Substitutions in a minibinder against a DUF86 domain-containing protein

Our starting design is a helical minibinder of 63 residues: SSEEEIKKIVEEVKKEFKEKGIKSLSEFFKFMYEILEKYADKDLEFLAVYLEVYRELLKENFP

Its target is a DUF86 domain-containing protein from the TACK group: MRYSIVLIIESSADLGLYLLRKCFGEEARTYRDVFEKLLRNNVISSETAKGMKSLAFLRNMVVHRYWNVDDEKIYLEAKSNGIQIIEKFIEEVRSHVSKDP

This is the structural model for those sequences.
């Protein structure tokens, strides 16, 4: 059974990749790369890109079951702010598409 | 419980999408954001299902 974070990141990255292909003619090979390229194309803010890449790192930890003390601290921070980061991602995507870029 | 509530939300979103006759990507993204704002108590389970519906409708209607 997948965790909610895993599903969220996979779906968000697919949405981001769709926008890269459709609006910018670009590809991406990793989830981190998707969010970095969305930042470079001014679709999302630096804060949102940083947050989504942290959640993508967390998703990788969940999938591969890597744990240590430093990663646990990163995990707890990402979990506590995850909802706000995801809401910002969705709002910024909507805002970008609503403009005539 | 929350699974049953989520299933109702998915069916309502799909019904509203069809009723509004959304034809452009811009209209679709605006519609999905309006759905997000409609629900005040968002948790990670809601957001997971919301984004899955977002992806599903996107692929089906704007391939």
């Amino acid at each position: 059974m997948r965790y909610s974070i895993v599903l969220i990141i996979e779906s968000s990255a697919d949405l981001g990749l769709y926008l890269l292909r459709k609006c910018f003619g670009e590809e991406a090979r990793t989830y981190r790369d998707v969010f970095e390229k969305l930042l470079r194309n001014n679709v999302i803010s630096s804060e949102t890109a940083k947050g989504m890449k942290s959640l993508a790192f967390l998703r990788n930890m969940v999938v591969h079951r890597y744990w240590n003390v430093d990663d646990e601290k990163i995990y707890l921070e990402a979990k506590s702010n995850g909802i706000q980061i995801i809401e910002k991602f969705i709002e910024e995507v909507r805002s970008h598409v609503s403009k005539d870029p | 419980s929350s699974e049953e509530e989520i299933k109702k939300i998915v069916e309502e979103v799909k019904k509203e999408f069809k009723e509004k006759g959304i034809k452009s990507l811009s209209e679709f993204f605006k519609f999905m954001y309006e759905i997000l704002e409609k629900y005040a108590d968002k948790d990670l389970e809601f957001l997971a299902v919301y984004l899955e519906v977002y992806r599903e409708l996107l692929k089906e209607n704007f391939p």

The binder lays its second and third helices against a helical face of the target. From helix 2, Phe29 meets target Leu15, Leu19, Val93 and Val97. From helix 3, Leu44, Leu47 and Leu51 gather around target Ile8. Binder Lys42 and Arg55 form salt bridges with target Glu87 and Asp14, respectively.

Every structure here, and every gain, loss or tie, is computed rather than measured. Each candidate makes a substitution in the best binder so far, which we call the incumbent.

1. Problem: For p.Asp43Trp, which way, if any, does predicted binding move? Solution: Sharply downward. Asp43 sits in a binder loop and only grazes target Ile83. With tryptophan there, the binder cannot be placed reliably, so we have no new contacts to examine. Perhaps the loop needs a small, polar residue to hold its shape.

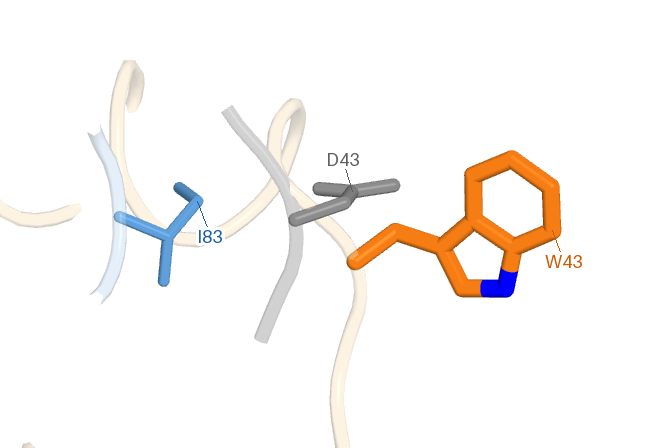
The p.Asp43Trp substitution beside target Ile83, with the old side chain gray, the new one orange and the target blue. Throughout, dashed lines are the polar contacts of just the one model drawn; the discussion ignores those that don't recur across predictions.

2. Problem: Someone claims that p.Glu34Asp makes a better binder than the incumbent. Do you agree? Solution: Disagree; the prediction is about equal, and we keep the starting design. Neither acid makes lasting contact with the target from this helix 2 position, so shortening the side chain plausibly matters little.

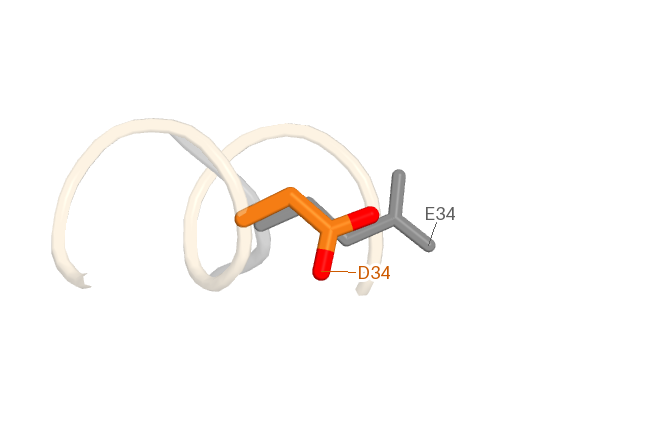
The p.Glu34Asp substitution, with no target residue near enough to show.

3. Problem: Could you tell me whether p.Tyr50Trp is likely to hurt the interaction? Solution: Yes, it is predicted to hurt. Tyr50, on helix 3, rests against target Ile90, whereas the tryptophan candidate has no dependable bound arrangement. The larger ring system may not fit where tyrosine does.

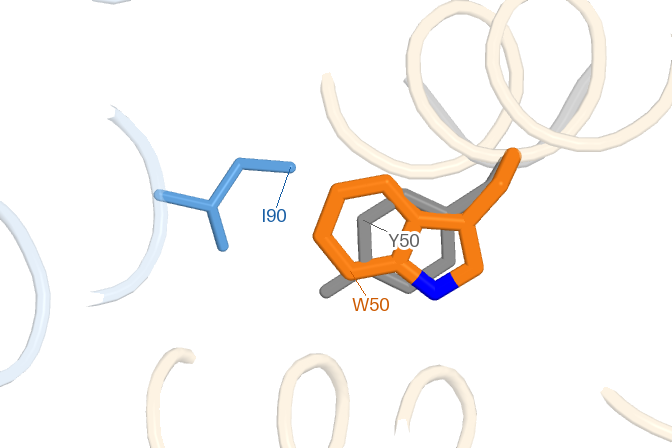
The p.Tyr50Trp substitution beside target Ile90.

4. Problem: In which direction, if either, does p.Ala40Lys shift modelled binding? Solution: Strongly upward, and this candidate becomes the incumbent. Neither alanine nor lysine engages the target steadily from this loop position, so the contacts do not explain the gain. An effect on loop shape or overall charge is possible.

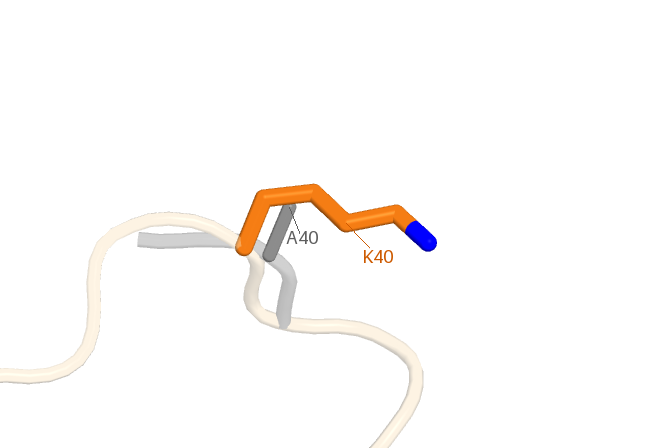
The p.Ala40Lys substitution, with no target residue within drawing range.

5. Problem: The claim is that p.Phe29Tyr outperforms the incumbent. Agree or disagree? Solution: Disagree; predicted binding is far worse. The ring on helix 2 keeps target Val93, Arg94 and Val97 but leaves target Leu15 and Leu19, while binder Leu47 loses target Ile8. The added hydroxyl probably suits these largely nonpolar surroundings poorly.

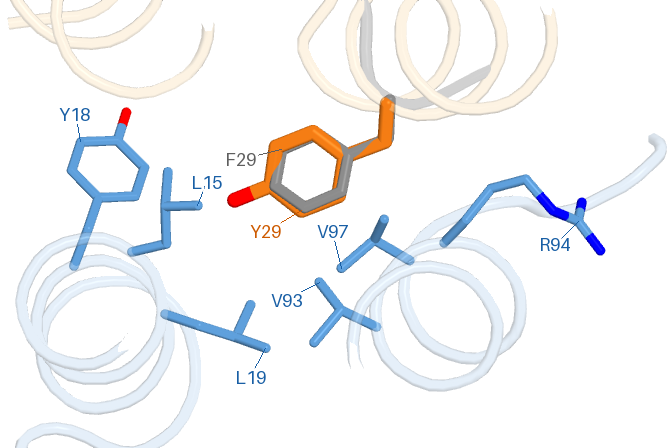
The p.Phe29Tyr substitution among target Leu15, Tyr18, Leu19, Val93, Arg94 and Val97.

6. Problem: Would you expect p.Tyr33Phe to harm the interaction? Solution: Yes, the computed harm is large. Tyr33, on helix 2, lies against target Glu91 and Arg94. Phenylalanine retains both and adds target Ile90, though binder Leu44 loses target Ile83. A hydroxyl may be welcome beside these charged neighbours, even though no hydrogen bond is seen.

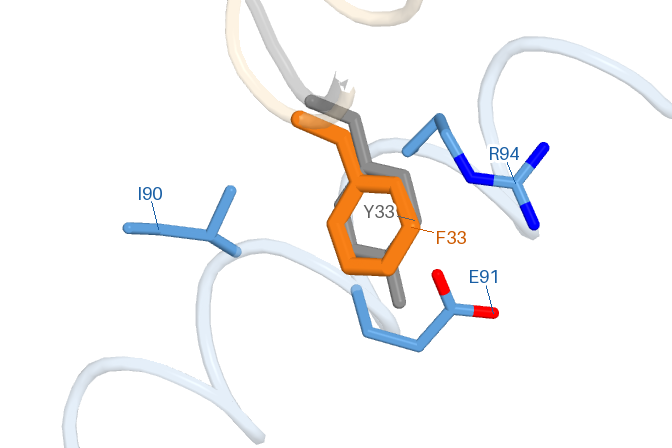
The p.Tyr33Phe substitution with target Ile90, Glu91 and Arg94.

7. Problem: For p.Arg55Glu, what is the direction of any predicted change in binding? Solution: Steeply downward. Arg55, on helix 3, touches target Ser11 and pairs with target Asp14. Glutamate gives up the serine contact and sets a negative charge beside that aspartate, making repulsion a likely cause. The incumbent's salt bridge from binder Lys59 to target Asp14 also disappears.

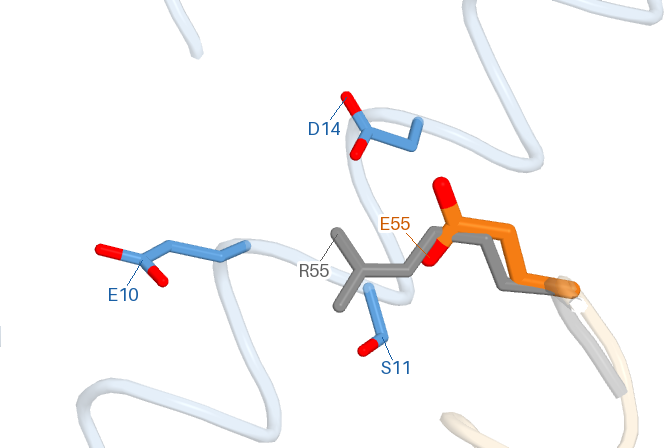
The p.Arg55Glu substitution with target Glu10, Ser11 and Asp14.

8. Problem: Suppose we claim that p.Arg55Lys beats the incumbent. Do you agree? Solution: Disagree; it is predicted to bind worse. Lysine preserves the salt bridge to target Asp14 but loses target Ser11, and binder Lys59 again loses its bridge. Positive charge alone seems insufficient; arginine's reach and broad, flat tip may fit better.

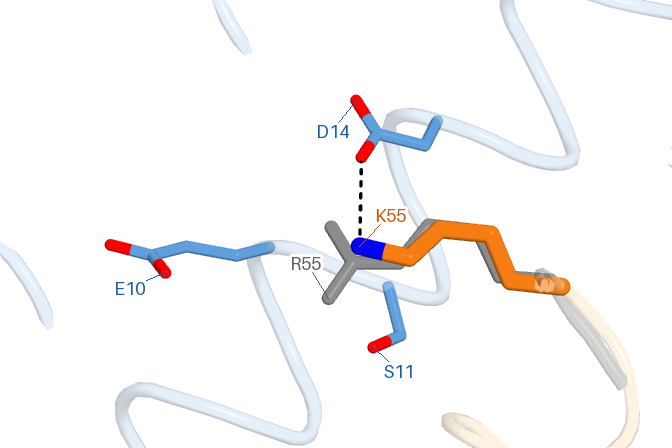
The p.Arg55Lys substitution with target Glu10, Ser11 and Asp14.

9. Problem: Is p.Leu51Phe likely to hurt the interaction? Solution: Yes, severely, according to the prediction. Leu51, on helix 3, nestles against target Ile8 and Ile90. Phenylalanine also reaches target Ser11, Ser12 and Ile86, and binder Tyr54 gains target Ile90. However, binder Leu44 loses target Ile5, and binder Lys59 its salt bridge. The extra contacts may reflect crowding that shifts the helix.

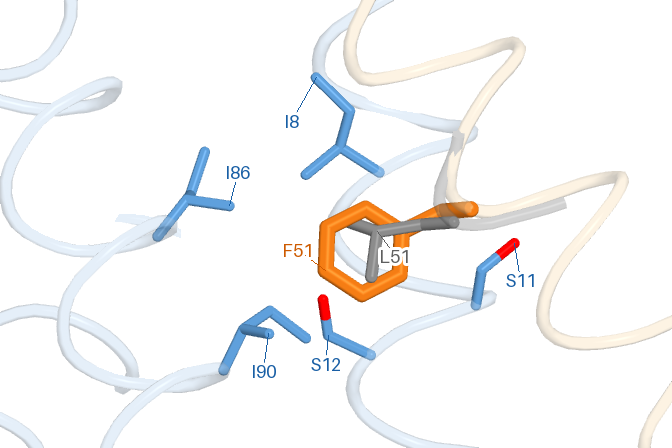
The p.Leu51Phe substitution among target Ile8, Ser11, Ser12, Ile86 and Ile90.

10. Problem: Which way, if any, does p.Lys59Ile move computed binding? Solution: Upward, so Ile59 joins Lys40 in the incumbent. This helix 3 position surrenders its salt bridge to target Asp14 and holds no persistent contact. Elsewhere, binder Leu25 gains target Val97, and binder Leu58 gains target Leu15 as binder Phe29 releases it. The bridge appears dispensable, and the adjusted packing may contribute to the gain.

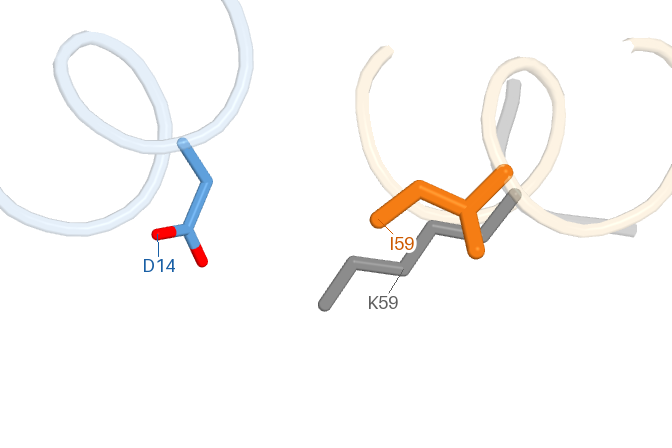
The p.Lys59Ile substitution beside target Asp14.

11. Problem: Consider the claim that p.Leu44Glu improves on the incumbent. Agree or disagree? Solution: Disagree; modelled binding is worse. Leu44, early in helix 3, contacts target Ile8, Lys79 and Ile83, and glutamate keeps only the last. Binder Leu25, Arg55 and Leu58 also lose target Val97, Ser11 and Leu15, respectively. A carboxylate is probably a poor cover for the isoleucines, despite the nearby lysine.

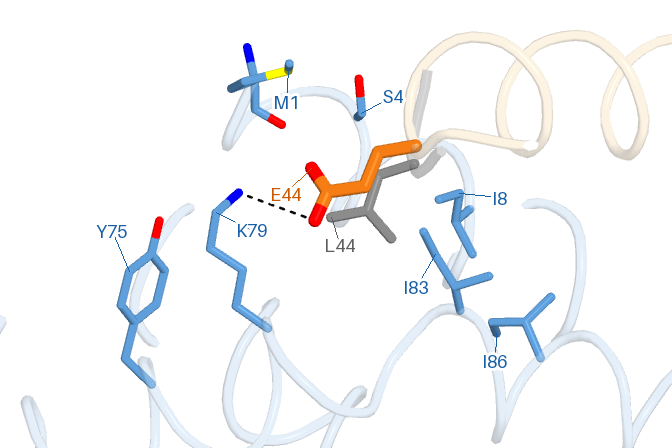
The p.Leu44Glu substitution among target residues including Ile8, Lys79 and Ile83.

12. Problem: Could you say whether p.Lys30Asp is likely to weaken the interaction? Solution: No, predicted binding stays about the same, and Lys30 remains. On helix 2, lysine merely brushes target Arg94, whereas aspartate forms a salt bridge with it and a hydrogen bond to target Ser98. Binder Leu25 and Leu58 meanwhile lose target Val97 and Leu15, so the polar gains may be offset by lost packing.

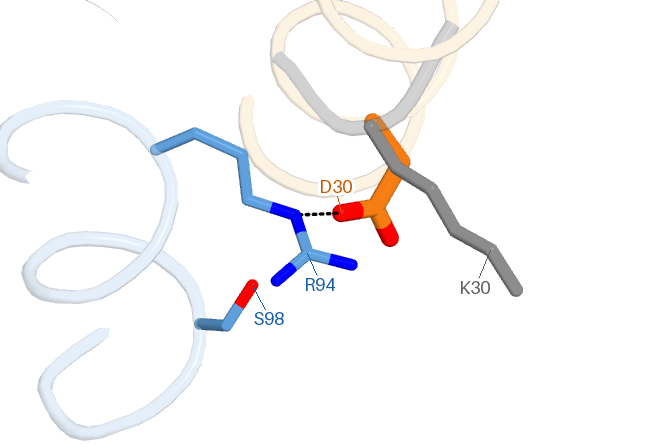
The p.Lys30Asp substitution with target Arg94 and Ser98.

13. Problem: With Ile59 now in the binder, which way, if any, does p.Phe29Tyr move predicted binding? Solution: Downward again. Tyrosine keeps target Val93, Arg94 and Val97 but loses target Leu19. Binder Leu25 leaves target Val97, and binder Pro63 loses its backbone hydrogen bond to target Lys22. A setback in both backgrounds strengthens our suspicion of the hydroxyl.

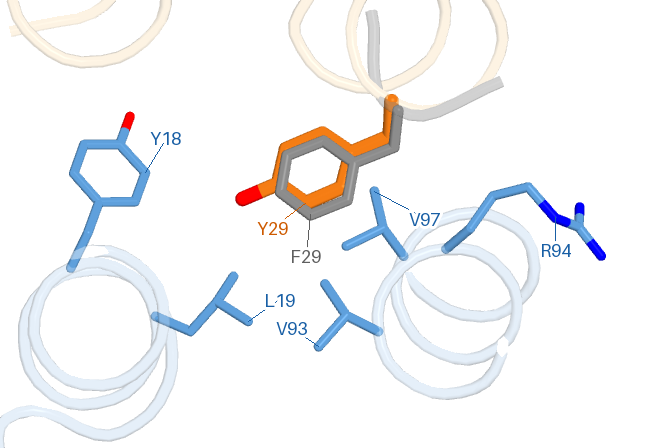
The p.Phe29Tyr substitution among target Tyr18, Leu19, Val93, Arg94 and Val97.

14. Problem: Someone proposes that p.Phe29Ile surpasses the incumbent. Do you agree? Solution: Disagree; computed binding is about equal, and Phe29 stays. Isoleucine holds target Val93, Arg94 and Val97 without target Leu19, just as tyrosine does, and binder Leu25 again leaves target Val97. Binder Lys30 and Glu52 gain target Ser98 and Leu7, which may compensate. Nonpolar character seems to matter more here than an aromatic ring.

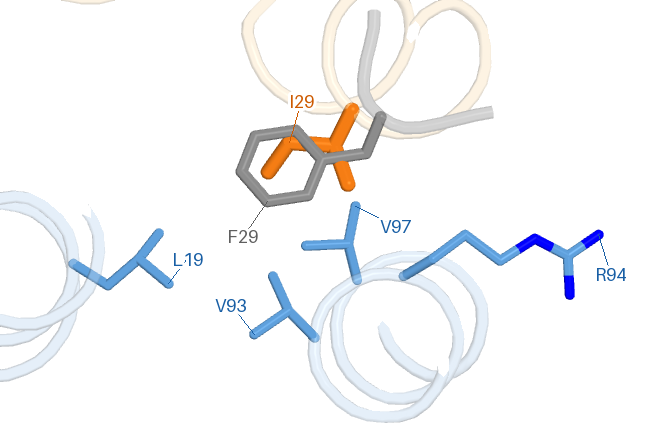
The p.Phe29Ile substitution among target Leu19, Val93, Arg94 and Val97.

15. Problem: Should we expect p.Leu58Ile to hurt the interaction? Solution: Yes, predicted binding weakens. Leu58, on helix 3, spans target Leu15 and Tyr18, while isoleucine reaches only the tyrosine. Binder Leu25 and Arg55 also lose target Val97 and Ser11. Branching closer to the backbone may disturb the fit of this stretch of helix.

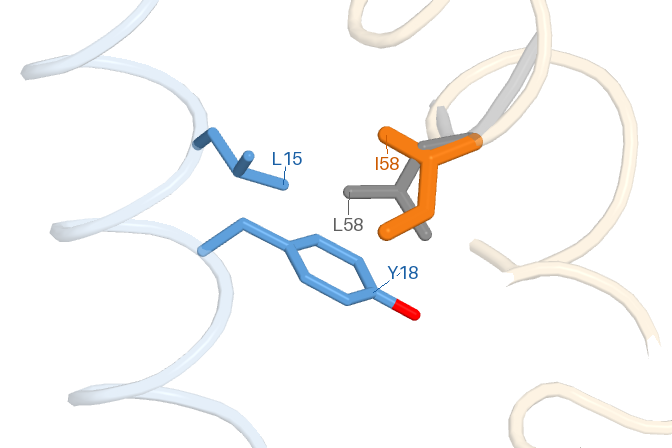
The p.Leu58Ile substitution with target Leu15 and Tyr18.

16. Problem: For p.Glu45Arg, does modelled binding rise, fall or hold? Solution: It falls a long way, and the incumbent stands. Glu45, on helix 3, only skims target Met1 and Ser4, and arginine skims just the serine. Such faint contacts do not explain the loss. One possibility is that a positive charge is unfavorable near the helix's amino end.

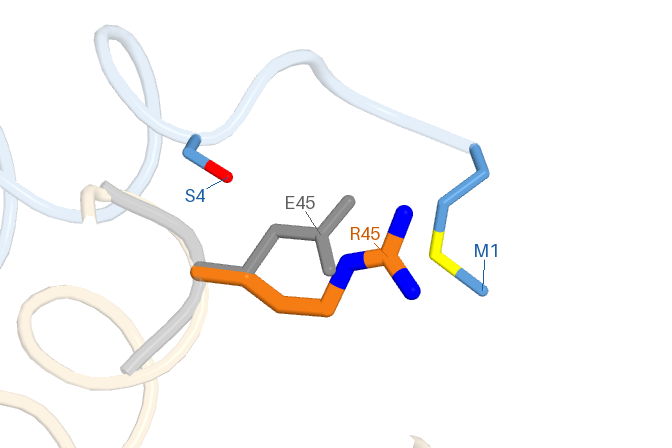
The p.Glu45Arg substitution with target Met1 and Ser4.

The best design overall carries p.Ala40Lys and p.Lys59Ile. It is predicted to bind far better than the starting design, and its interface is modelled with confidence.

Its sequence is: SSEEEIKKIVEEVKKEFKEKGIKSLSEFFKFMYEILEKYKDKDLEFLAVYLEVYRELLIENFP

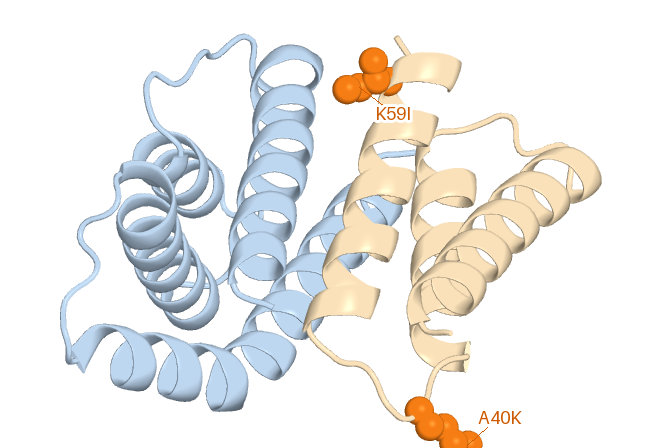
The whole final complex, with the target pale blue, the binder pale orange and the side chains from p.Ala40Lys and p.Lys59Ile as orange spheres.

What, then, does this target want from a binder? The predictions favor closely fitted nonpolar side chains: leucine at binder positions 44 and 51 against target Ile8, Ile83 and Ile90, and at binder position 58 against target Leu15 and Tyr18. Binder position 29 accepts phenylalanine or isoleucine beside target Val93 and Val97. Among the residues tried, tyrosine is preferred at binder positions 33 and 50, and arginine at 55, facing target Asp14. Binder Leu25, Leu36, Lys42, Leu47, Ala48 and Tyr54 also line the interface, with backbone hydrogen bonds from Phe62 and Pro63, but their preferences are untested.

The predictions disfavor larger rings at binder positions 50 and 51, a hydroxyl at 29, acids at 44 and 55, and isoleucine at 58. They also reward attention to binder positions with little or no target contact, favoring Lys40 and Ile59, aspartate over tryptophan at 43, and glutamate over arginine at 45. An added contact or salt bridge does not, by itself, promise better predicted binding.